# Mutating a nanobody against a DUF2283 protein

The target was a bacterial DUF2283 domain-containing protein.

Target sequence: MKVKYFEDTDTAYVELLDKPVFETREISENILIDVDEKGNLVSMTIEHAKENAGLWEFSYQEIPHRETA

Starting nanobody, numbered sequentially along the chain: EVQLVESGGGLVQPGGSLRLSCAASGFTISDHLMSWVRQAPGKGLEWIGRISSKGRTKYNPSLKSLVTISRDNSKNTLYLQMNSLRAEDTATYYCAKGGYLAAGGRVLPKMAYWGQGTTVTVSS

This is the structural model for those sequences.
């Protein structure tokens, strides 16, 4: 996952897959998502990102699956 | 087959106005986010603006006062109105199916569907 922030437009671009984009959808006025032909999420754009994306902190956490075997 | 055909380009005097058209086939333009971009001779692509399926527009801040994006759903056609044209607006103008990012002319993979372009020359 790659995140690019464009300071001049306050826009965050999140790339999840390195694949061609078939369609872009507006989820809300500040959030666009890009999908492939199968509907997989390829990337998304978050506008007004300082207020909408929490760019000052990045955290990754695995939540363990509880195995019973 | 998805096709986009731009038209309406030509020679215009500085200070003039011009409306470009983008006729779409193979899909319904109002169901998708559509964008306009341009490329000046010898330069990279520059994003102009977009219109969402709901009709919401966003523009490159440096061009916002000079351009207006609209569409006519009955003709399946996207429009770019340009006013107060300057020599620096000389470029090939393209429409595209999909979200071209506002961020400094970055070009998709999101440019999977765009037209052949129409050339605008602003000359005094």
């Amino acid at each position: 996952m790659k995140v690019k922030y464009f300071e001049d437009t306050d826009t965050a671009y999140v790339e999840l897959l390195d694949k061609p984009v078939f369609e872009t959808r507006e989820i809300s006025e500040n959030i666009l998502i890009d999908v492939d032909e199968k509907g997989n999420l390829v990337s998304m754009t978050i506008e007004h990102a300082k207020e909408n994306a929490g760019l000052w902190e990045f955290s990754y956490q695995e939540i363990p699956h509880r195995e019973t075997a | 087959e998805v096709q986009l055909v731009e038209s309406g380009g030509g020679l215009v005097q500085p200070g003039g106005s011009l409306r470009l058209s983008c006729a779409a086939s193979g899909f319904t333009i109002s169901d998708h986010l559509m964008s306009w971009v341009r490329q000046a001779p010898g330069k990279g692509l520059e994003w102009i603006g977009r219109i969402s399926s709901k009709g919401r527009t966003k523009y490159n801040p440096s061009l916002k006062s000079l351009v207006t994006i609209s569409r006519d759903n009955s003709k399946n056609t996207l429009y770019l109105q340009m006013n107060s044209l300057r020599a620096e607006d000389t470029a090939t103008y393209y429409c595209a199916k999909g979200g071209y990012l506002a961020a400094g002319g970055r070009v998709l993979p999101k440019m999977a569907y765009w037209g052949q372009g129409t050339t605008v020359t602003v000359s005094s």

All structures and effects on binding were computed, and none was tested experimentally.

## p.Ile29Phe + p.Leu33Tyr + p.Arg50Asn + p.Lys97Val

These mutations changed the binder's Ile29 and Leu33 in CDR1, Arg50 in CDR2 and Lys97 in CDR3. Their original contacts were unknown, because the starting nanobody could not be placed reliably on the target. With these mutations, the complex was predicted to form far more readily, and the variant became the parent for subsequent changes.

Tyr33 lay against target Thr24 and Leu32 and hydrogen-bonded to Glu26, while Val97 met target Phe22. Phe29 and Asn50 made no steady contact. Tyrosine plausibly suited a partly polar patch and valine an aromatic neighbor, but no mutation could be credited alone.

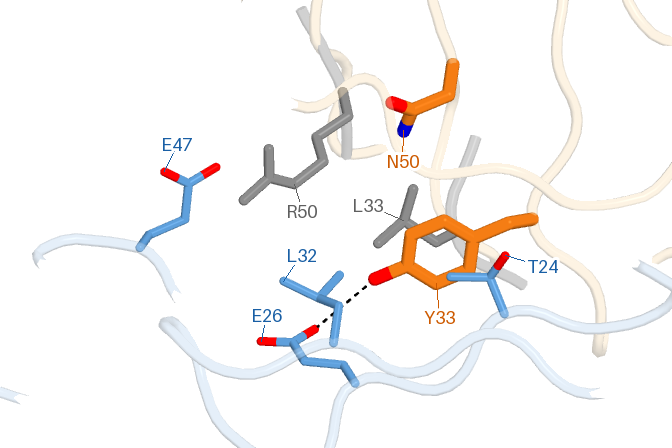
The p.Leu33Tyr and p.Arg50Asn sites are shown with target Thr24, Glu26, Leu32 and Glu47 (old side chains gray, new ones orange, target residues blue). Throughout, dashed lines are the polar contacts of just the one model drawn; the text follows the consensus of the predictions, so the two can differ.

## p.Tyr33Trp + p.Arg56Gln + p.Tyr100Leu + p.Arg106Lys

In the parent, Tyr33 and Arg56 both engaged target Glu26. Tyr100 touched target Leu32 and Thr45 and hydrogen-bonded to Glu47, while Arg106 lay against target Phe6 and formed a salt bridge with Asp8. Predicted affinity declined, and the parent was kept.

Trp33 touched only target Thr24, Leu100 merely grazed it, and Gln56 had no steady partner. Lys106 preserved its salt bridge. Losing the polar bonds to the target's glutamates probably outweighed a new contact between binder Leu101 and target Leu32.

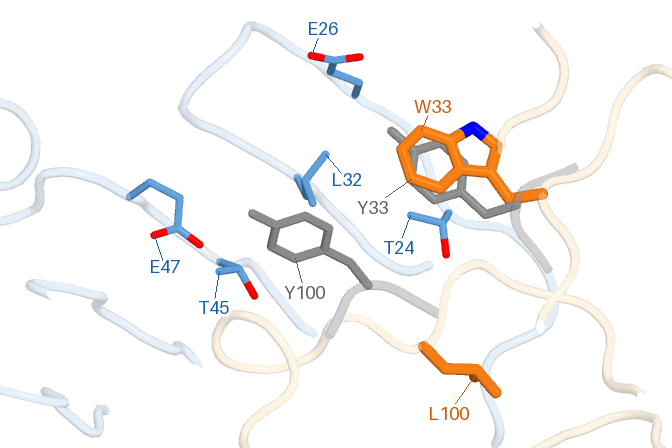
The p.Tyr100Leu and p.Tyr33Trp sites appear with target Thr24, Glu26, Leu32, Thr45 and Glu47.

## p.Asp31Arg + p.Arg106Tyr + p.Pro109Asn + p.Met111Gly

Binder Asp31 had no steady contact, Arg106 paired with target Asp8, and Pro109 and Met111 rested on target Val21. The predicted effect on binding was strongly detrimental.

No reliable complex emerged, leaving no new contacts to inspect. Removing a proline and introducing a glycine may have loosened CDR3, and tyrosine could not supply arginine's charge.

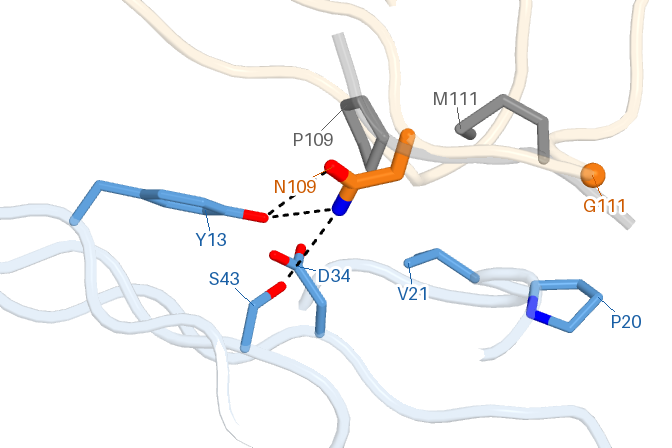
The p.Pro109Asn and p.Met111Gly sites appear with target Tyr13, Pro20 and Val21.

## p.His32Lys + p.Ala103Thr + p.Lys110Tyr + p.Tyr113Phe

Binder His32 touched target Phe22 and Glu23, and Ala103 touched target Phe6. Lys110 formed a salt bridge with target Asp18, while Tyr113 met target Phe22 and hydrogen-bonded to Glu37. The mutated binder was expected to form its complex far less readily.

Its placement was uncertain. Removing the charge of Lys110 and the hydroxyl of Tyr113 may have left acidic target groups without partners.

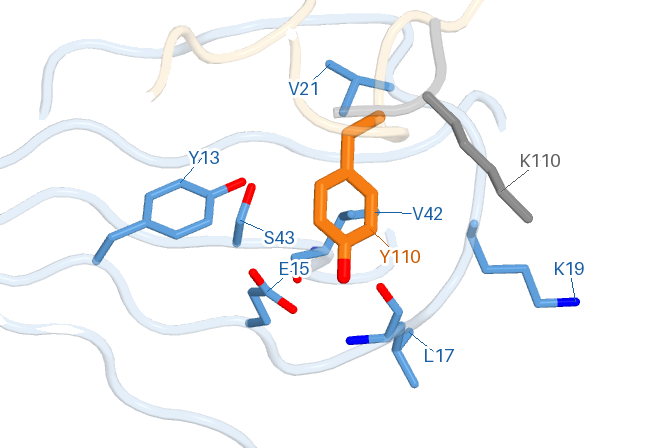
The p.Lys110Tyr site, overlaid on the parent's pose, appears with target Tyr13, Glu15 and Val21.

## p.Phe29Ile + p.Tyr33Phe + p.Asn50Arg + p.Val97Lys

This variant restored three starting residues and removed the hydroxyl through which Tyr33 bonded to target Glu26. Of binder Phe29, Asn50 and Val97, only the valine had a steady contact, with target Phe22. Modeled affinity fell far below the parent's.

Phe33 kept the packing without the hydrogen bond. Lys97 bonded to the backbone of target Phe22, while binder His32 and Pro109 lost their contacts. An aromatic ring at position 33 was apparently insufficient to preserve the earlier gain.

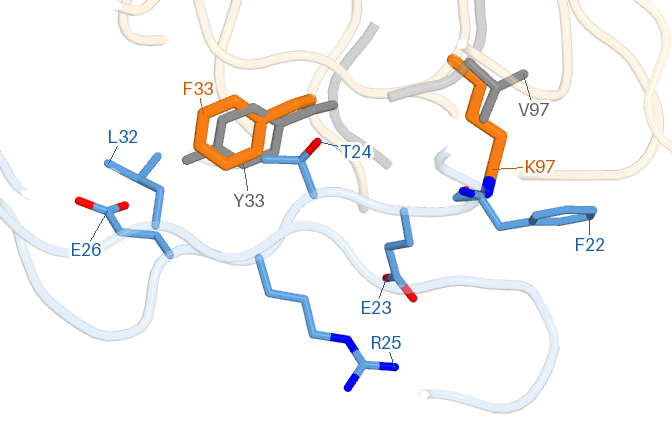
The p.Tyr33Phe and p.Val97Lys sites appear with target Phe22, Thr24, Glu26 and Leu32.

## p.Tyr33Val + p.Val97Lys

The parent's Tyr33 spanned target Thr24, Glu26 and Leu32, and its Val97 sat against target Phe22. The computed effect of replacing both was strongly unfavorable.

Val33 reached only target Thr24, and Lys97 again traded packing for a hydrogen bond to the backbone. Binder His32, Ala112 and Tyr113 also lost interactions. Since Phe29 and Asn50 remained, the result pointed to Tyr33, Val97 or both as important.

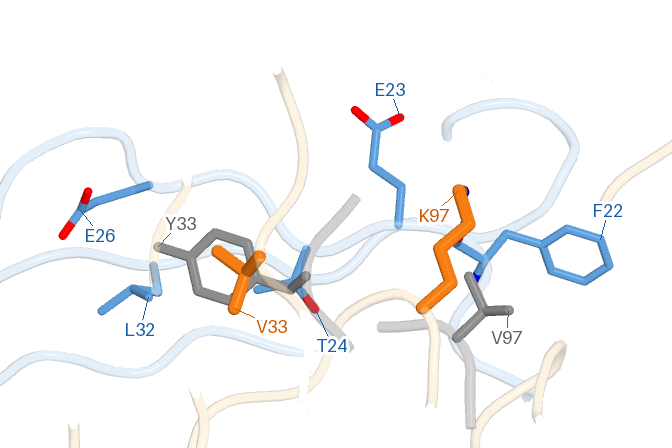
The p.Tyr33Val and p.Val97Lys sites appear with target Phe22, Thr24, Glu26 and Leu32.

## p.Tyr33Arg + p.Lys110Asp

Binder Tyr33 and Lys110 each engaged a target carboxylate, on Glu26 and Asp18 respectively. With both replaced, the complex was predicted to form far less readily.

There was no dependable bound structure. Asp110 may have repelled target Asp18, and arginine, although complementary in charge to target Glu26, may have packed less well than tyrosine.

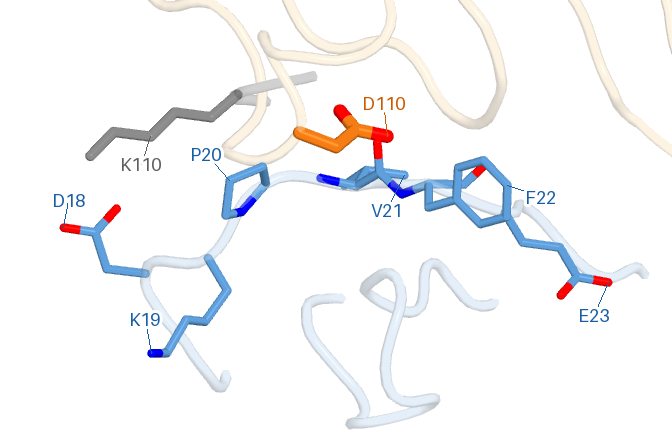
The p.Lys110Asp site, overlaid on the parent's pose, appears with target Asp18, Lys19 and Val21.

## p.His32Gly + p.Gly98Trp + p.Gly99Thr + p.Tyr100Ile

Binder His32 touched target Phe22 and Glu23, and Gly98 skimmed target Phe22 and Thr24. The Gly99 backbone hydrogen-bonded to target Thr24, and Tyr100 to target Glu47. Predicted affinity dropped steeply from the parent's.

The variant could not be positioned confidently. The glycines probably let CDR3 approach the target's strand closely, leaving little room for tryptophan or branched threonine.

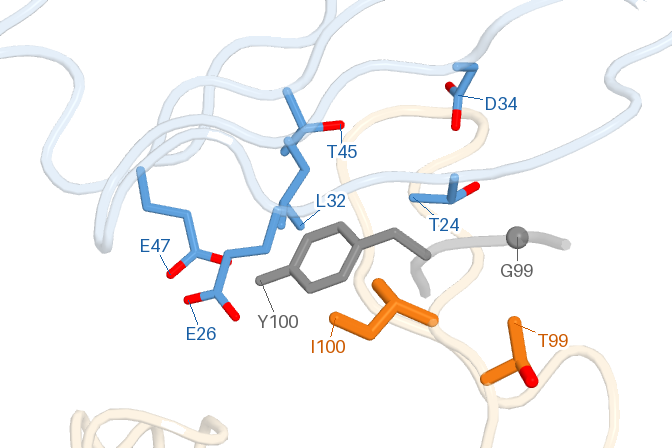
The p.Tyr100Ile and p.Gly99Thr sites appear with target Thr24, Leu32, Thr45 and Glu47.

## p.His32Tyr + p.Tyr33Lys + p.Tyr100Gly + p.Arg106Gln

In the parent, His32 met target Phe22, Tyr33 and Tyr100 shared target Leu32, and Arg106 paired with target Asp8. The modeled effect on binding was severely detrimental.

No trustworthy arrangement was found. Losing both tyrosines probably removed the packing around target Leu32, along with hydrogen bonds to the nearby glutamates.

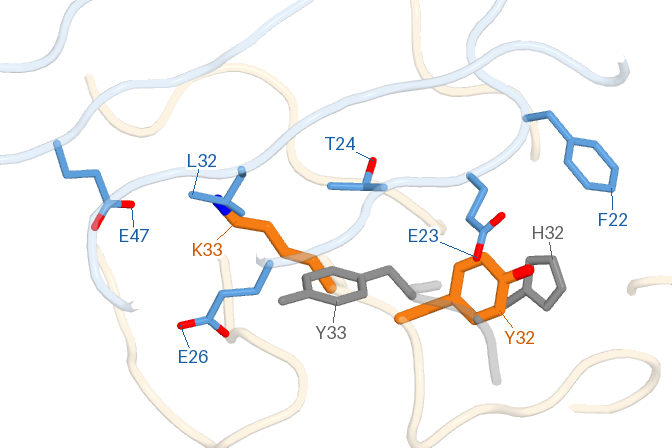
The p.Tyr33Lys and p.His32Tyr sites appear with target Phe22, Glu23, Glu26 and Leu32.

## p.Val97Ile + p.Gly99Ser + p.Arg106Ile + p.Lys110Arg

Binder Val97, Gly99, Arg106 and Lys110 engaged target Phe22, Thr24, Asp8 and Asp18, respectively. After these mutations, the complex was expected to form much less readily.

Its geometry remained unresolved. Isoleucine at 106 could not make a salt bridge, and even modest additions at 97 and 99 may have crowded the interface.

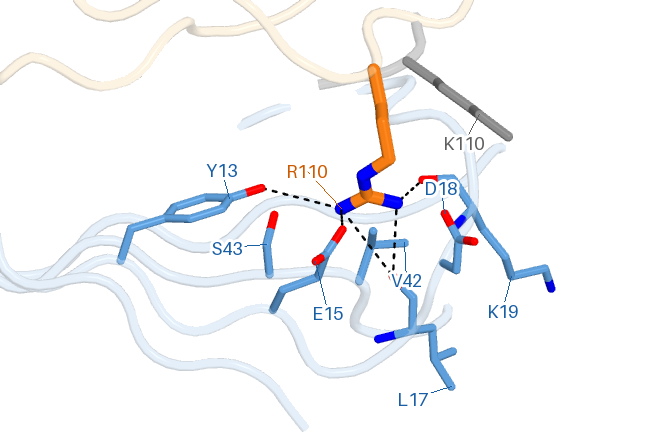
The p.Lys110Arg site appears with target Tyr13, Glu15 and Asp18.

## p.Tyr33Ile + p.Arg106Lys + p.Val107Ile + p.Lys110Arg

Binder Tyr33 bonded to target Glu26, Val107 touched target Phe6 and Tyr13, and Arg106 and Lys110 paired with target aspartates. Computed affinity showed a large decline from the parent.

The conservative CDR3 replacements kept their contacts, but Ile33 touched only target Thr24. Losing tyrosine was therefore a likely cause, although binder Pro109 and Ala112 also lost packing.

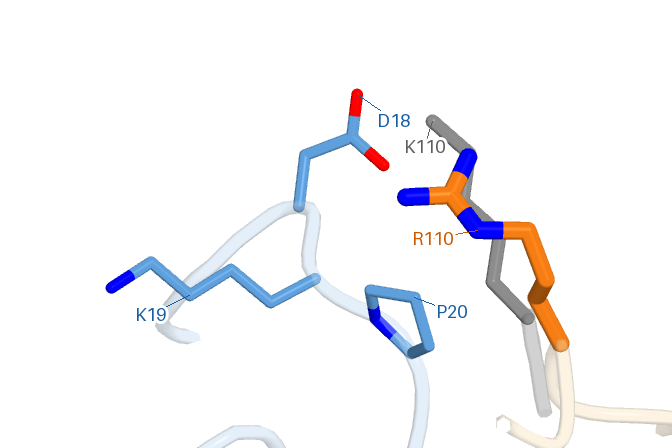
The p.Lys110Arg site appears with target Asp18, Lys19 and Pro20.

## p.Arg106Tyr + p.Lys110Asp

The parent's Arg106 and Lys110 formed salt bridges with target Asp8 and Asp18. The predicted effect of replacing them was strongly detrimental.

Tyr106 still lay against target Phe6, and Asp110 kept a backbone hydrogen bond with target Val21. However, both bridges vanished, Asp110 sat near the like-charged target Asp18, and binder Tyr100 lost packing against target Glu47. Poorer charge matching was the likely explanation.

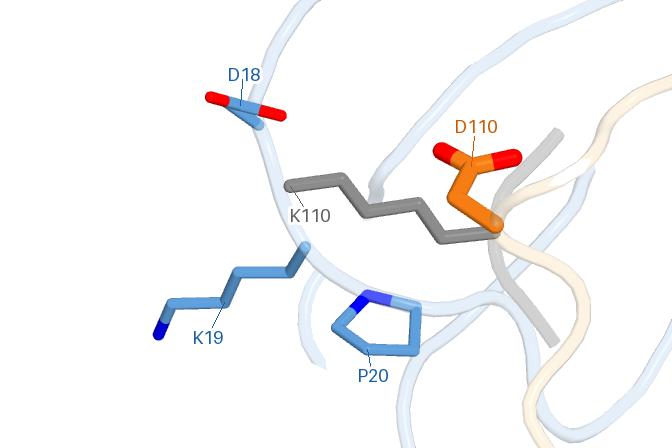
The p.Lys110Asp site appears with target Asp18, Lys19 and Pro20.

## p.Ala103Gly + p.Arg106Tyr + p.Lys110Asn + p.Met111Leu

The same salt-bridging residues changed here, along with binder Ala103 and Met111, which touched target Phe6 and Val21, respectively. The complex was predicted to form less readily.

Both bridges were again absent, and Gly103 only brushed the target. Asn110 met target Pro20 and kept its backbone bond, while Leu111 retained target Val21. The smaller penalty than in the previous variant suggested that a neutral residue at 110 was tolerated better than an acid, though the accompanying mutations blurred the comparison.

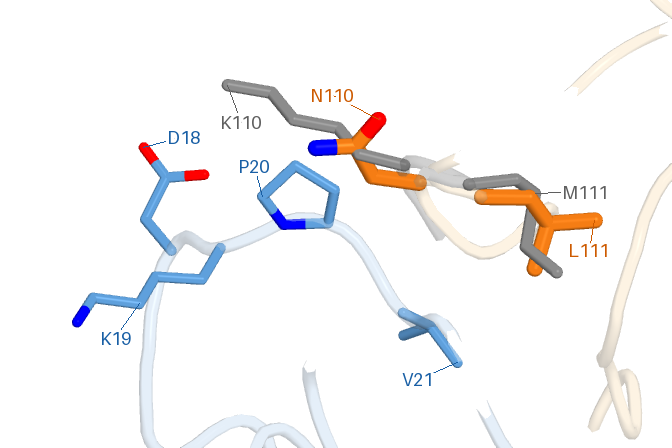
The p.Lys110Asn and p.Met111Leu sites appear with target Asp18, Pro20 and Val21.

## p.Val97Tyr + p.Gly98Thr + p.Tyr100Ala + p.Ala112Tyr

Binder Val97, Gly98 and Ala112 clustered around target Phe22, with Ala112 also bonded backbone to backbone with target Val21. Tyr100 covered target Leu32, Thr45 and Glu47. Predicted affinity was far below the parent's.

No convincing complex was obtained. Larger residues probably overfilled the space around target Phe22, while Ala100 lacked tyrosine's reach.

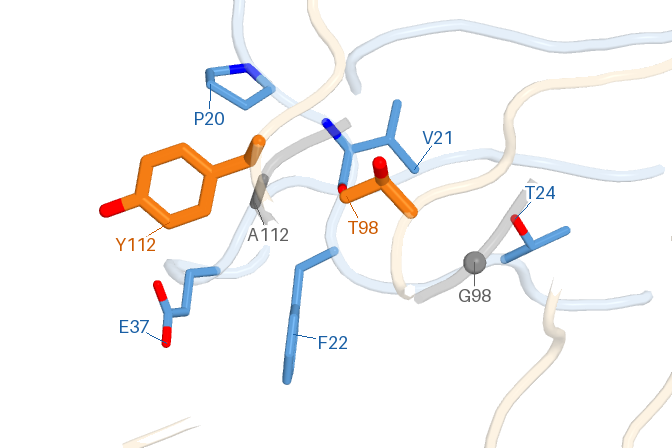
The p.Ala112Tyr and p.Gly98Thr sites, overlaid on the parent's pose, appear with target Pro20, Val21, Phe22 and Thr24.

## p.Arg56Lys + p.Leu108Pro

Binder Arg56 formed a salt bridge with target Glu26, whereas Leu108 had no steady contact. The predicted effect on binding was favorable, and this variant became the parent.

Lys56 kept the bridge, and Pro108 had no steady partner. Binder Lys110 switched from target Asp18 to Glu15, while binder Pro109 and Met111 lost their packing against target Val21. The contacts did not clearly explain the gain. Proline may have stiffened CDR3 in a useful shape, but neither mutation was tried alone.

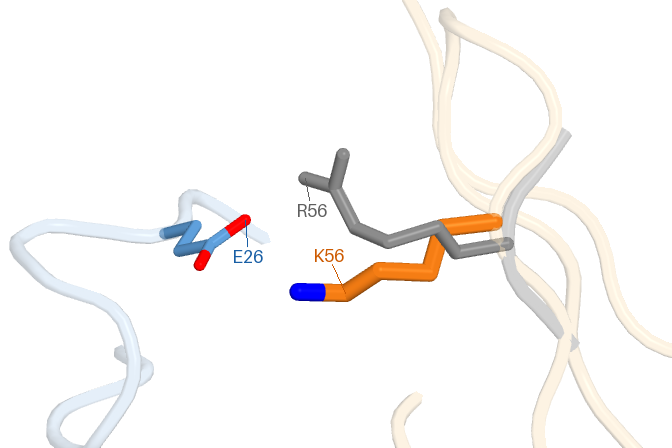
The p.Arg56Lys site appears with target Glu26.

## p.His32Tyr + p.Val107Trp

In the new parent, His32 touched target Phe22 and Glu23, and Val107 touched target Phe6 and Tyr13. With both enlarged, the complex was predicted to form far less readily.

Tyr32 kept the same partners, but Trp107 exchanged target Phe6 for Lys4 while retaining Tyr13. Binder Lys110 returned from target Glu15 to Asp18, and Met111 regained target Val21. Tryptophan's bulk may have shifted CDR3, although a cost from Tyr32 could not be excluded.

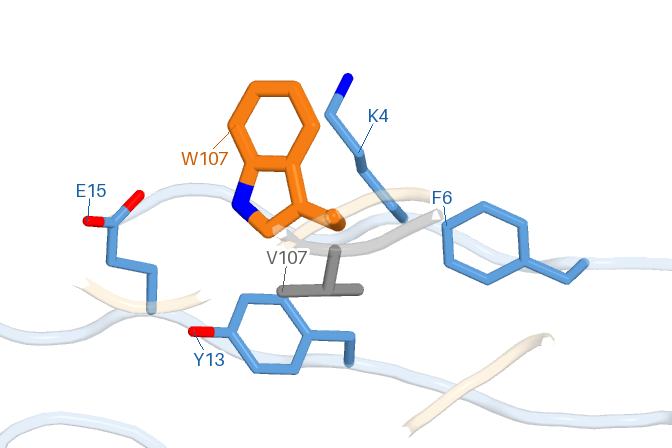
The p.Val107Trp site appears with target Lys4, Phe6, Tyr13 and Glu15.

## The final design and what the predictions favored

The best design carried p.Ile29Phe + p.Leu33Tyr + p.Arg50Asn + p.Arg56Lys + p.Lys97Val + p.Leu108Pro. Its interface was modeled confidently, and its predicted binding far exceeded that of the starting nanobody.

Final sequence: EVQLVESGGGLVQPGGSLRLSCAASGFTFSDHYMSWVRQAPGKGLEWIGNISSKGKTKYNPSLKSLVTISRDNSKNTLYLQMNSLRAEDTATYYCAVGGYLAAGGRVPPKMAYWGQGTTVTVSS

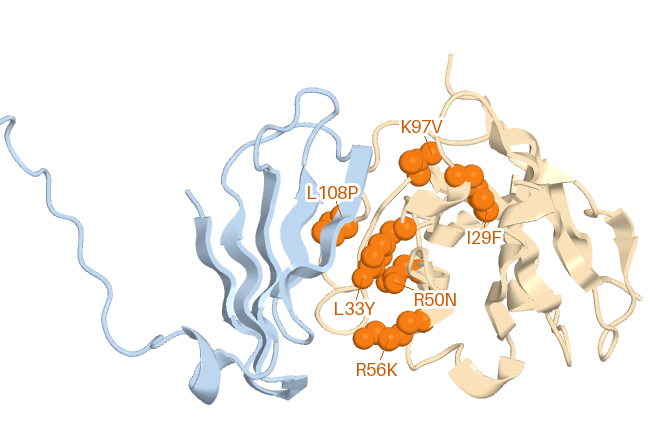
The final complex is shown with the target pale blue, the binder pale orange and side chains that differ from the start as orange spheres.

The predictions favored binder tyrosines at 33 and 100, which combined packing around target Leu32 with hydrogen bonds to Glu26 and Glu47. Binder Tyr113 did likewise at target Phe22 and Glu37. Positive side chains matched the acidic surface: binder Lys56, Lys58, Arg106 and Lys110 paired with target Glu26, Glu47, Asp8 and Glu15, respectively.

Compact residues suited the close approaches. Binder Val97 joined His32 at target Phe22, Gly98 and Gly99 ran beside target Thr24, and Ala103 and Val107 met target Phe6. The backbones of binder Lys110 and Ala112 held target Val21, with Pro108 possibly steadying the loop.

Because mutations always came in groups, these preferences remained inferences. The predictions disfavored variants that removed the interface tyrosines, neutralized or reversed the positive charges, or added bulk at the compact CDR3 positions.